Mutational analysis of a nanobody against a HigA2-like helix-turn-helix protein

The starting design was a 122-residue nanobody (VHH) modelled against a HigA2-like helix-turn-helix domain-containing protein from Pseudomonadota. All structures and outcomes described here are model-based predictions, and none was tested experimentally.

Target sequence: MSVEHITPAGGNIFADLGFAPEEAANLLVRAQLMRELSSILKTRFSTQEEAATALDVSQARISDLYRGKIGRFTVDMLINLLSRVGRSVEVHIKAAA

Starting nanobody sequence: QVQLAESGGGLVQAGGSLRLSCAASGRTDDLNVMGWFRQAPGKERDFVAGILLDDGSTYYADSVKGRFTITRDNYKNTLYLQMDSLKPEDTAVYYCKGVRINIPTGTFSSVWGQGTLVTVSS

Here is the predicted structure of the unmutated complex.
Amino acid sequence: MSVEHITPAGGNIFADLGFAPEEAANLLVRAQLMRELSSILKTRFSTQEEAATALDVSQARISDLYRGKIGRFTVDMLINLLSRVGRSVEVHIKAAA
Amino acid sequence: QVQLAESGGGLVQAGGSLRLSCAASGRTDDLNVMGWFRQAPGKERDFVAGILLDDGSTYYADSVKGRFTITRDNYKNTLYLQMDSLKPEDTAVYYCKGVRINIPTGTFSSVWGQGTLVTVSS
């Protein structure tokens, strides 16, 4: 039985896993967008097939989203998919720590 | 459950090569990231190399770039670390790590192997 380790809200799990700062920053934004999209789709649709039809993508794409296959998504793709479900993305840029 | 078993460590002279293996068993199809870490005596466990399993993208610590190569054999569920041009500073216990990232909840589950000792003599 694996023990689930919960990452604190203020951290970057990819940096904790040893990714370079640029990649960790990109992956964190990607993960956040995937989380939002997943939440919307699971609220609106009963099945992955219904979600896929609504977004005009394959069911495999929805499965990848729900399973956290982060390398199969880009920020560009996620912004587009969020737009299809009525969400716009606001960008706020801060100085790097 | 996922279980990881490292092998391939040993004693090697500086300038030599070793290949470490990490055999993954159990429910391995849900893993998102795998990687290698090392812990030298008296030091914290440091990142060495990682691979994002869904697209094969690889990442390396600066201290090993150009000398170490991480690869994966999907048929055998085995992660490898090819270590070339070894230096005494590479002496450490090397650990394999597997991670599942649960995007909807923002959590992750991880598992470590038991470690394999690499000693690089001058």

Residues are numbered sequentially along each chain, not by an antibody scheme, and belong to the nanobody unless marked as the target's. CDR3 lay along the target's N-terminal strand, with F108 making a backbone hydrogen bond to target H5. V99, I101 and I103 rested against helical residues, including target L17, F14 and M34, respectively. In CDR2, Y59 packed against target F19 and E23, while D54 hydrogen-bonded to the backbone of target I70 and G71. CDR1 reached the adjoining loop at target G68 and K69. Each trial was built on, and compared with, the best design up to that point, termed the current lead.

In trial 1, F108Y was a predicted gain for binding. This CDR3 residue kept its backbone bond to target H5 and its packing against target H5 and I13, but lost touch with target T7. V33 also left target F19. The added hydroxyl found no steady partner, so the contacts did not explain the gain. F108Y was carried forward.

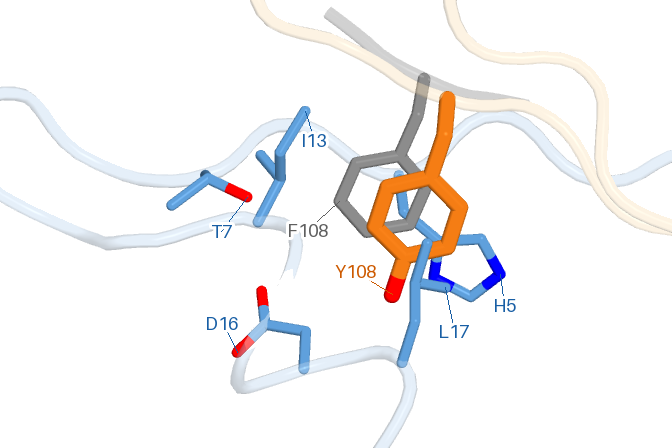
F108Y near target H5, T7, I13, D16 and L17, with the old side chain gray, the new one orange and target residues blue, as in all close-ups. Throughout, dashed lines are the polar contacts of just the one model drawn; the text counts only contacts that most of the models share.

In trial 2, the nanobody carrying D30Y+S110E was predicted to bind less strongly. In CDR1, D30 had formed a salt bridge with target R67, whereas Y30 made no lasting contact. In CDR3, E110 kept a hydrogen bond to target H5 and added a backbone bond to target V3. Losing the charge pair was a plausible cause, but the mutations were not separated, and Y59 also lost contact with target L17 and G18. Both were discarded.

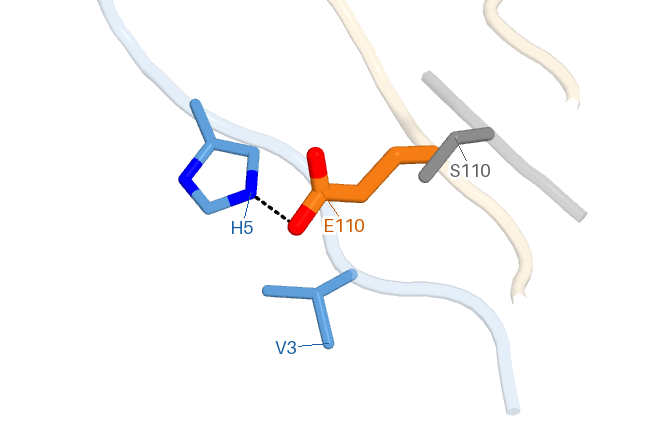
S110E beside target V3 and H5.

With S57Y, in trial 3, the modelled association seemed to improve. The small CDR2 serine had made no stable contact. Tyrosine reached far enough to pack against target F19 and E23 and to hydrogen-bond to the glutamate, probably helping by covering previously unused surface. S57Y joined F108Y in the current lead.

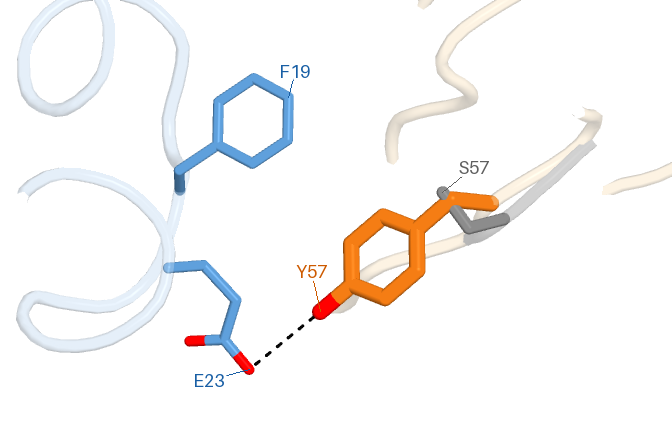
S57Y beside target F19 and E23.

Trial 4 evaluated I103T, which gave a looser predicted binder than the current lead. The CDR3 isoleucine had spanned target A31, M34 and R35. Threonine retained only target M34 from this patch and hydrogen-bonded to the backbone of target G68. The new polar bond apparently could not replace the broader nonpolar packing, and I103 was retained.

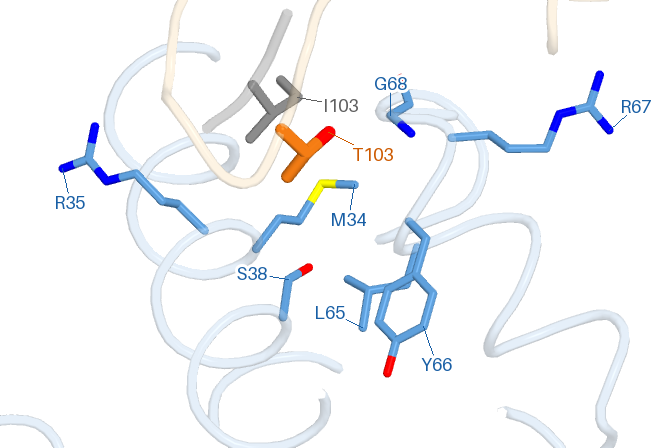
I103T among target M34, R35, S38 and L65 to G68.

In trial 5, the D29K+Y59F variant performed on par with the current lead in the predictions. K29 in CDR1 kept the backbone bond to target K69 and added one to target R67. F59 in CDR2 lost the hydrogen bond to the backbone of target L17 but still packed against target G18 and F19. Unless the effects cancelled, neither the charge at 29 nor the hydroxyl at 59 mattered much. The pair was not adopted.

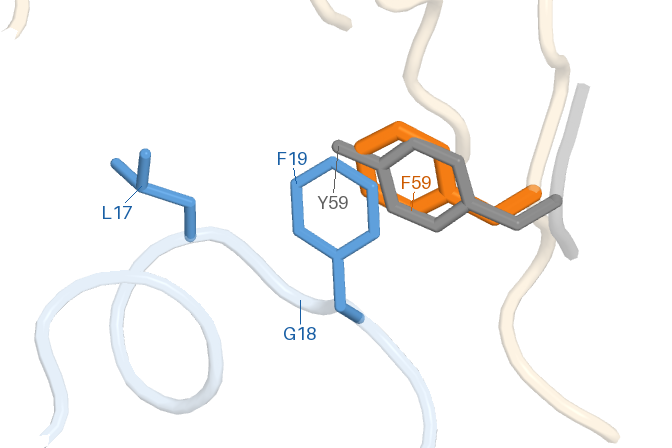
Y59F beside target L17, G18 and F19.

From trial 6, one would expect the D54Y+V99Y variant to bind more weakly than the current lead. Y54 in CDR2 touched only target K69, giving up the aspartate's bonds to the backbone of target I70 and G71. Neighbouring contacts made by D29, N32 and D55 also disappeared. Y99 in CDR3 packed against target L17, as valine had. A bulky ring may have fitted poorly at 54, although V99Y could have contributed. Neither was kept.

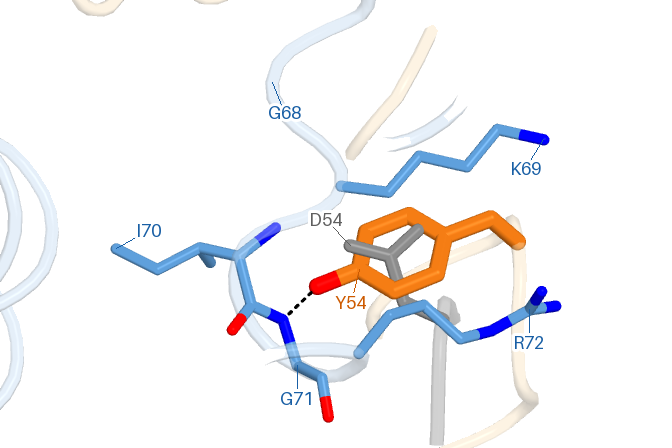
D54Y beside target G68 to R72.

In trial 7, S110I was a predicted loss for binding. The backbone bond made by this CDR3 residue moved from target V3 to E4, and the isoleucine packed against target I6. The contacts offered no clear reason for the loss, though a larger side chain may have disturbed the pairing with the strand. Serine was retained.

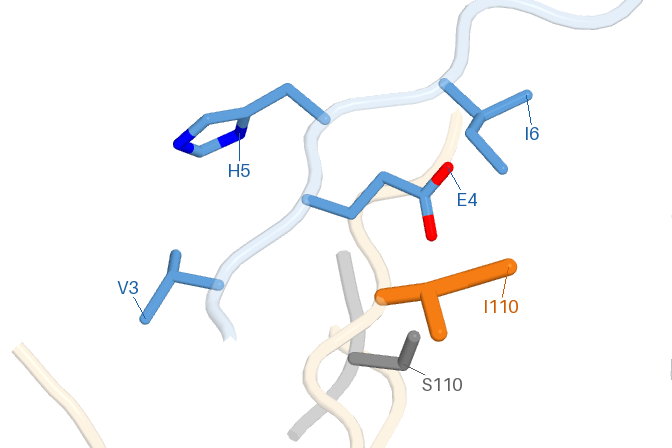
S110I along target V3 to I6.

In trial 8, the nanobody carrying D54E was predicted to bind just as strongly as the current lead. The longer acid lost the bonds to the backbone of target I70 and G71, but still packed against target K69 and G71 and also reached target R72. Those bonds therefore appeared dispensable, at least with an acid close to these basic residues. The current lead was unchanged.

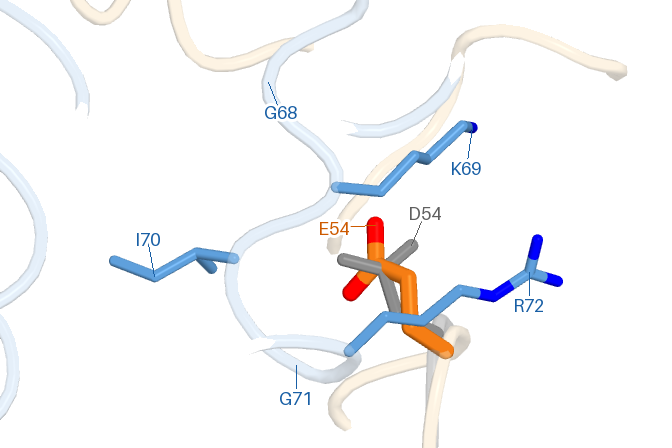
D54E beside target G68 to R72.

With P104E, in trial 9, the modelled association seemed to hold. The CDR3 proline had only grazed target R35, while glutamate formed a salt bridge with target K42. The backbone bond of Y108 also shifted from target H5 to I6. Exposed salt bridges often contribute little because water competes for both charges, which may have applied here. P104E was not adopted.

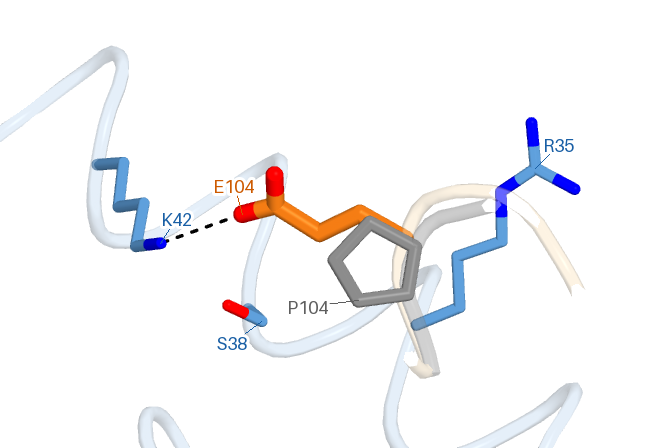
P104E near target R35, S38 and K42.

Trial 10 evaluated Y59T, which gave a much looser predicted binder. Threonine still touched target G18 and F19, and its hydrogen bond went to the backbone of target G18 instead of L17. Since phenylalanine had been tolerated in trial 5, the likeliest explanation was loss of the broad aromatic face against this loop. Y59 was retained.

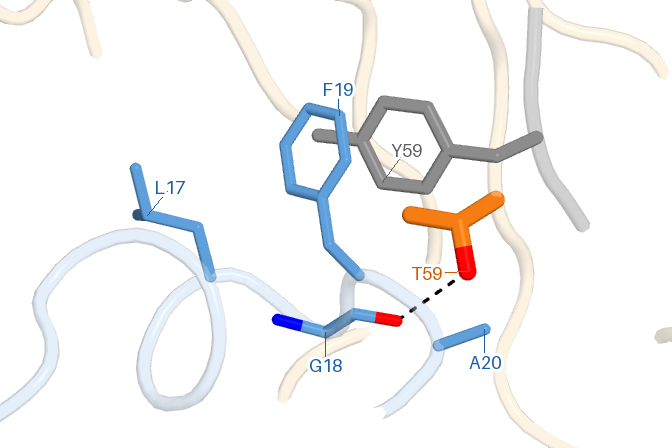
Y59T beside target L17 to A20.

In trial 11, the L52I+S109D variant performed better than the current lead in the predictions. In CDR2, L52 had packed against target I70 and G71, whereas I52 contacted target F19. In CDR3, S109 had scarcely met the strand, whereas D109 packed against target V3 and hydrogen-bonded to target H5. The backbone bond of Y108 again moved to target I6, a shift that had brought no net benefit in trial 9. Either mutation could have produced the gain, and both were carried forward.

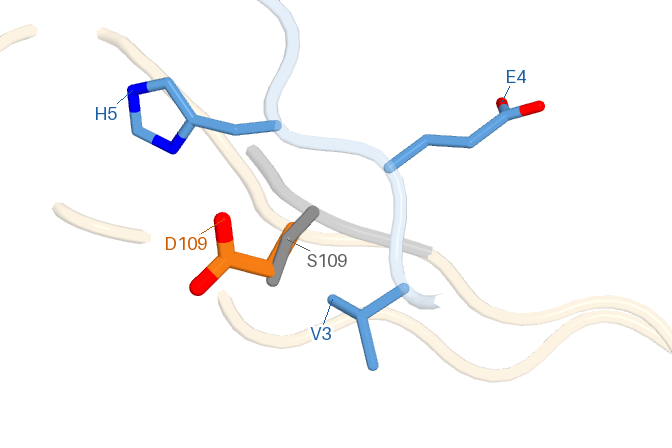
S109D beside target V3, E4 and H5.

From trial 12, one would expect the I101N variant to bind far more weakly than the current lead. The CDR3 isoleucine had packed against target I13 and F14, but asparagine only brushed these and nearby residues. T107, Y108 and D109 also lost contacts. A polar amide was probably a poor match for this hydrophobic helical surface, and the mutation was discarded.

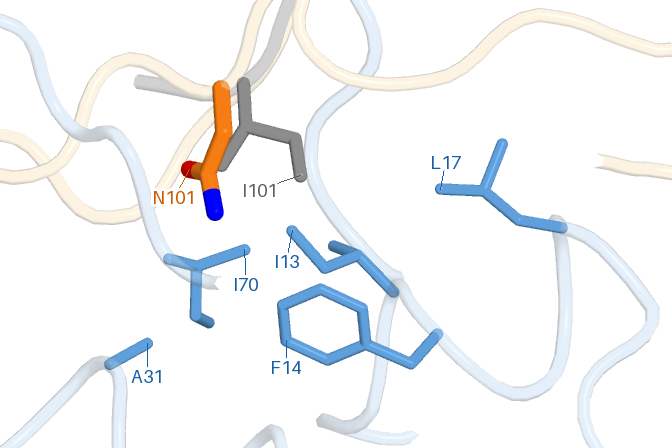
I101N among target I13, F14, L17, A31 and I70.

In trial 13, T107R+Y108M was a predicted loss for binding. In CDR3, T107 had lain along target H5, I6 and T7, of which arginine kept only the histidine. M108 still touched target L17 but lost the tyrosine's contacts with target I6, I13 and D16, including a hydrogen bond to the aspartate. Its backbone bond moved from target I6 to E4. Lost packing and altered strand pairing were both plausible causes, and neither mutation could be blamed alone. Both were discarded.

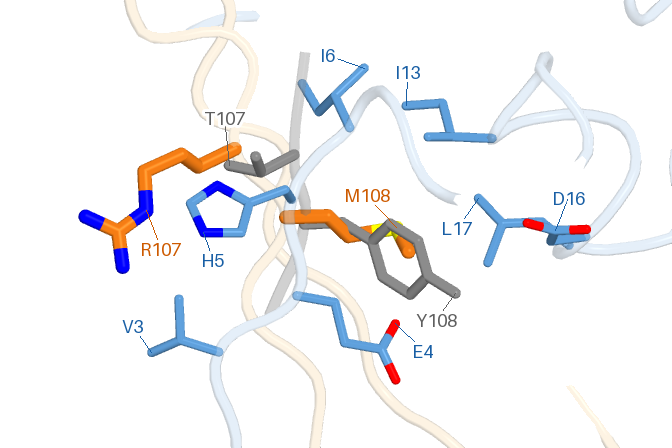
T107R+Y108M near target V3 to I6, I13, D16 and L17.

In trial 14, the nanobody carrying D54R+I103Y was predicted to bind far less strongly. No reliable binding geometry emerged, so new contacts could not be assigned. Arginine may have been repelled by target K69 and R72, or tyrosine may have been too large for the site at target A31, M34 and R35. The pair was not kept.

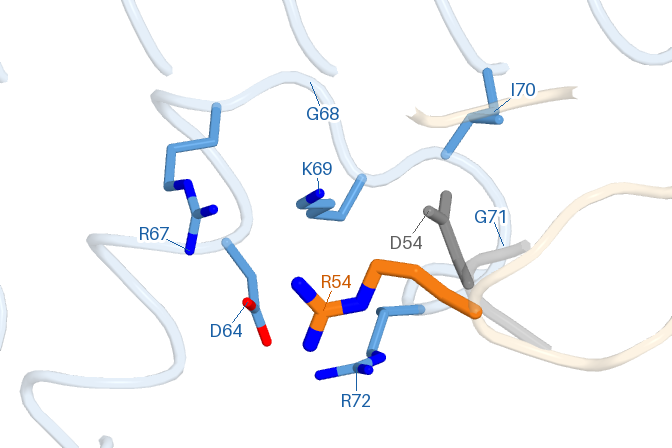
D54R, laid onto the earlier design's pose, near target D64 and R67 to R72.

With V33I+D54Q, in trial 15, the modelled association seemed to hold. In CDR1, position 33 exchanged contact with target L17 for packing against target F14 and F19. Q54 lay against target K69, G71 and R72 and kept the bond to the backbone of target G71. Barring compensation by V33I, this suggested that a negative charge at 54 was not essential. The current lead was unchanged.

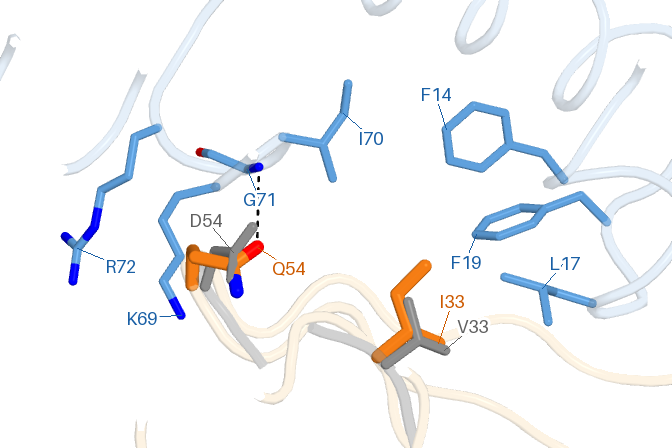
V33I+D54Q near target F14, L17, F19 and K69 to R72.

Trial 16 evaluated I52D, which gave a much looser predicted binder. Aspartate lost the isoleucine's packing against target F19 and made only glancing contact with target I70 and G71. The nearby Y57 also disengaged from target E23. Placing an unpaired charge in these nonpolar surroundings was probably costly, and I52 was retained.

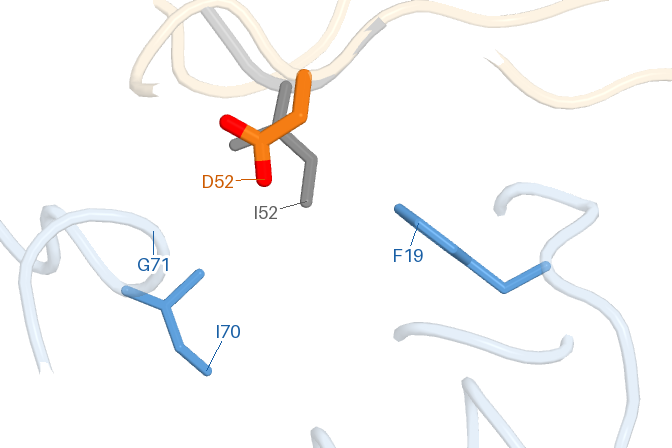
I52D near target F19, I70 and G71.

In trial 17, the Y57F+S110A variant performed on par with the current lead in the predictions. F57 lost the hydrogen bond and packing with target E23 but stayed against target F19. A110 preserved the serine's backbone bond to target E4. The ring at 57 thus appeared to matter more than its hydroxyl. The pair was not adopted.

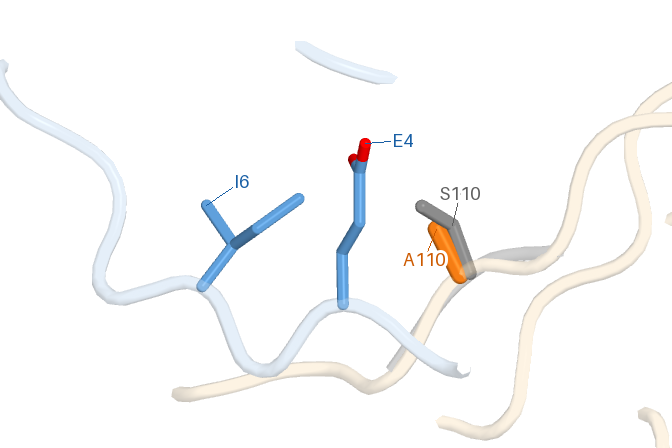
S110A, as modelled together with Y57F, beside target E4 and I6.

From trial 18, one would expect the S110A variant to bind just as tightly as the current lead. The bond to target E4 persisted, as it required only the main chain. This result also made it unlikely that S110A had masked a cost of Y57F in trial 17. The current lead was unchanged.

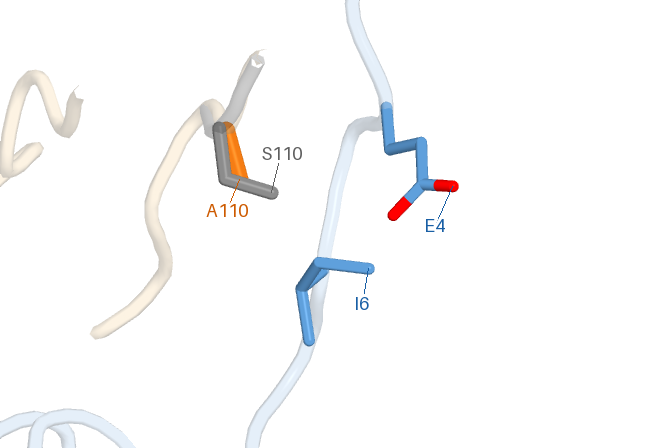
S110A alone, beside target E4 and I6.

The best design overall was that of trial 11, carrying L52I+S57Y+F108Y+S109D. It had a confidently modelled interface and was predicted to bind far better than the starting nanobody.

Final nanobody sequence: QVQLAESGGGLVQAGGSLRLSCAASGRTDDLNVMGWFRQAPGKERDFVAGIILDDGYTYYADSVKGRFTITRDNYKNTLYLQMDSLKPEDTAVYYCKGVRINIPTGTYDSVWGQGTLVTVSS

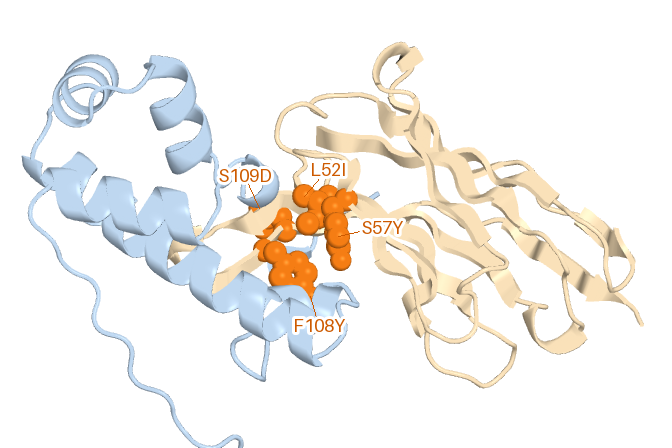
The final complex, with the target pale blue, the nanobody pale orange and the side chains that differ from the start shown as orange spheres.

Overall, the predictions favored hydrophobic and aromatic coverage of this target. They favored aliphatic side chains at 101 against target I13 and F14, at 103 against target A31, M34 and R35, and at 52 against target F19. The polar or charged replacements tried at these positions all lowered predicted binding, most sharply at 52 and 101. Aromatic rings were preferred at 57 and 59 around target F19, with their hydroxyls apparently optional.

Along the target's N-terminal strand, the predictions favored backbone pairing by CDR3, tyrosine at 108 and a small residue, serine or alanine, at 110. Aspartate at 109 was supported only in combination with L52I. Beside target K69 to R72, position 54 accepted aspartate, glutamate or glutamine. Tyrosine or arginine there, loss of the D30 salt bridge to target R67, and T107R+Y108M all appeared best avoided, although each of these substitutions was assessed only as part of a double mutant.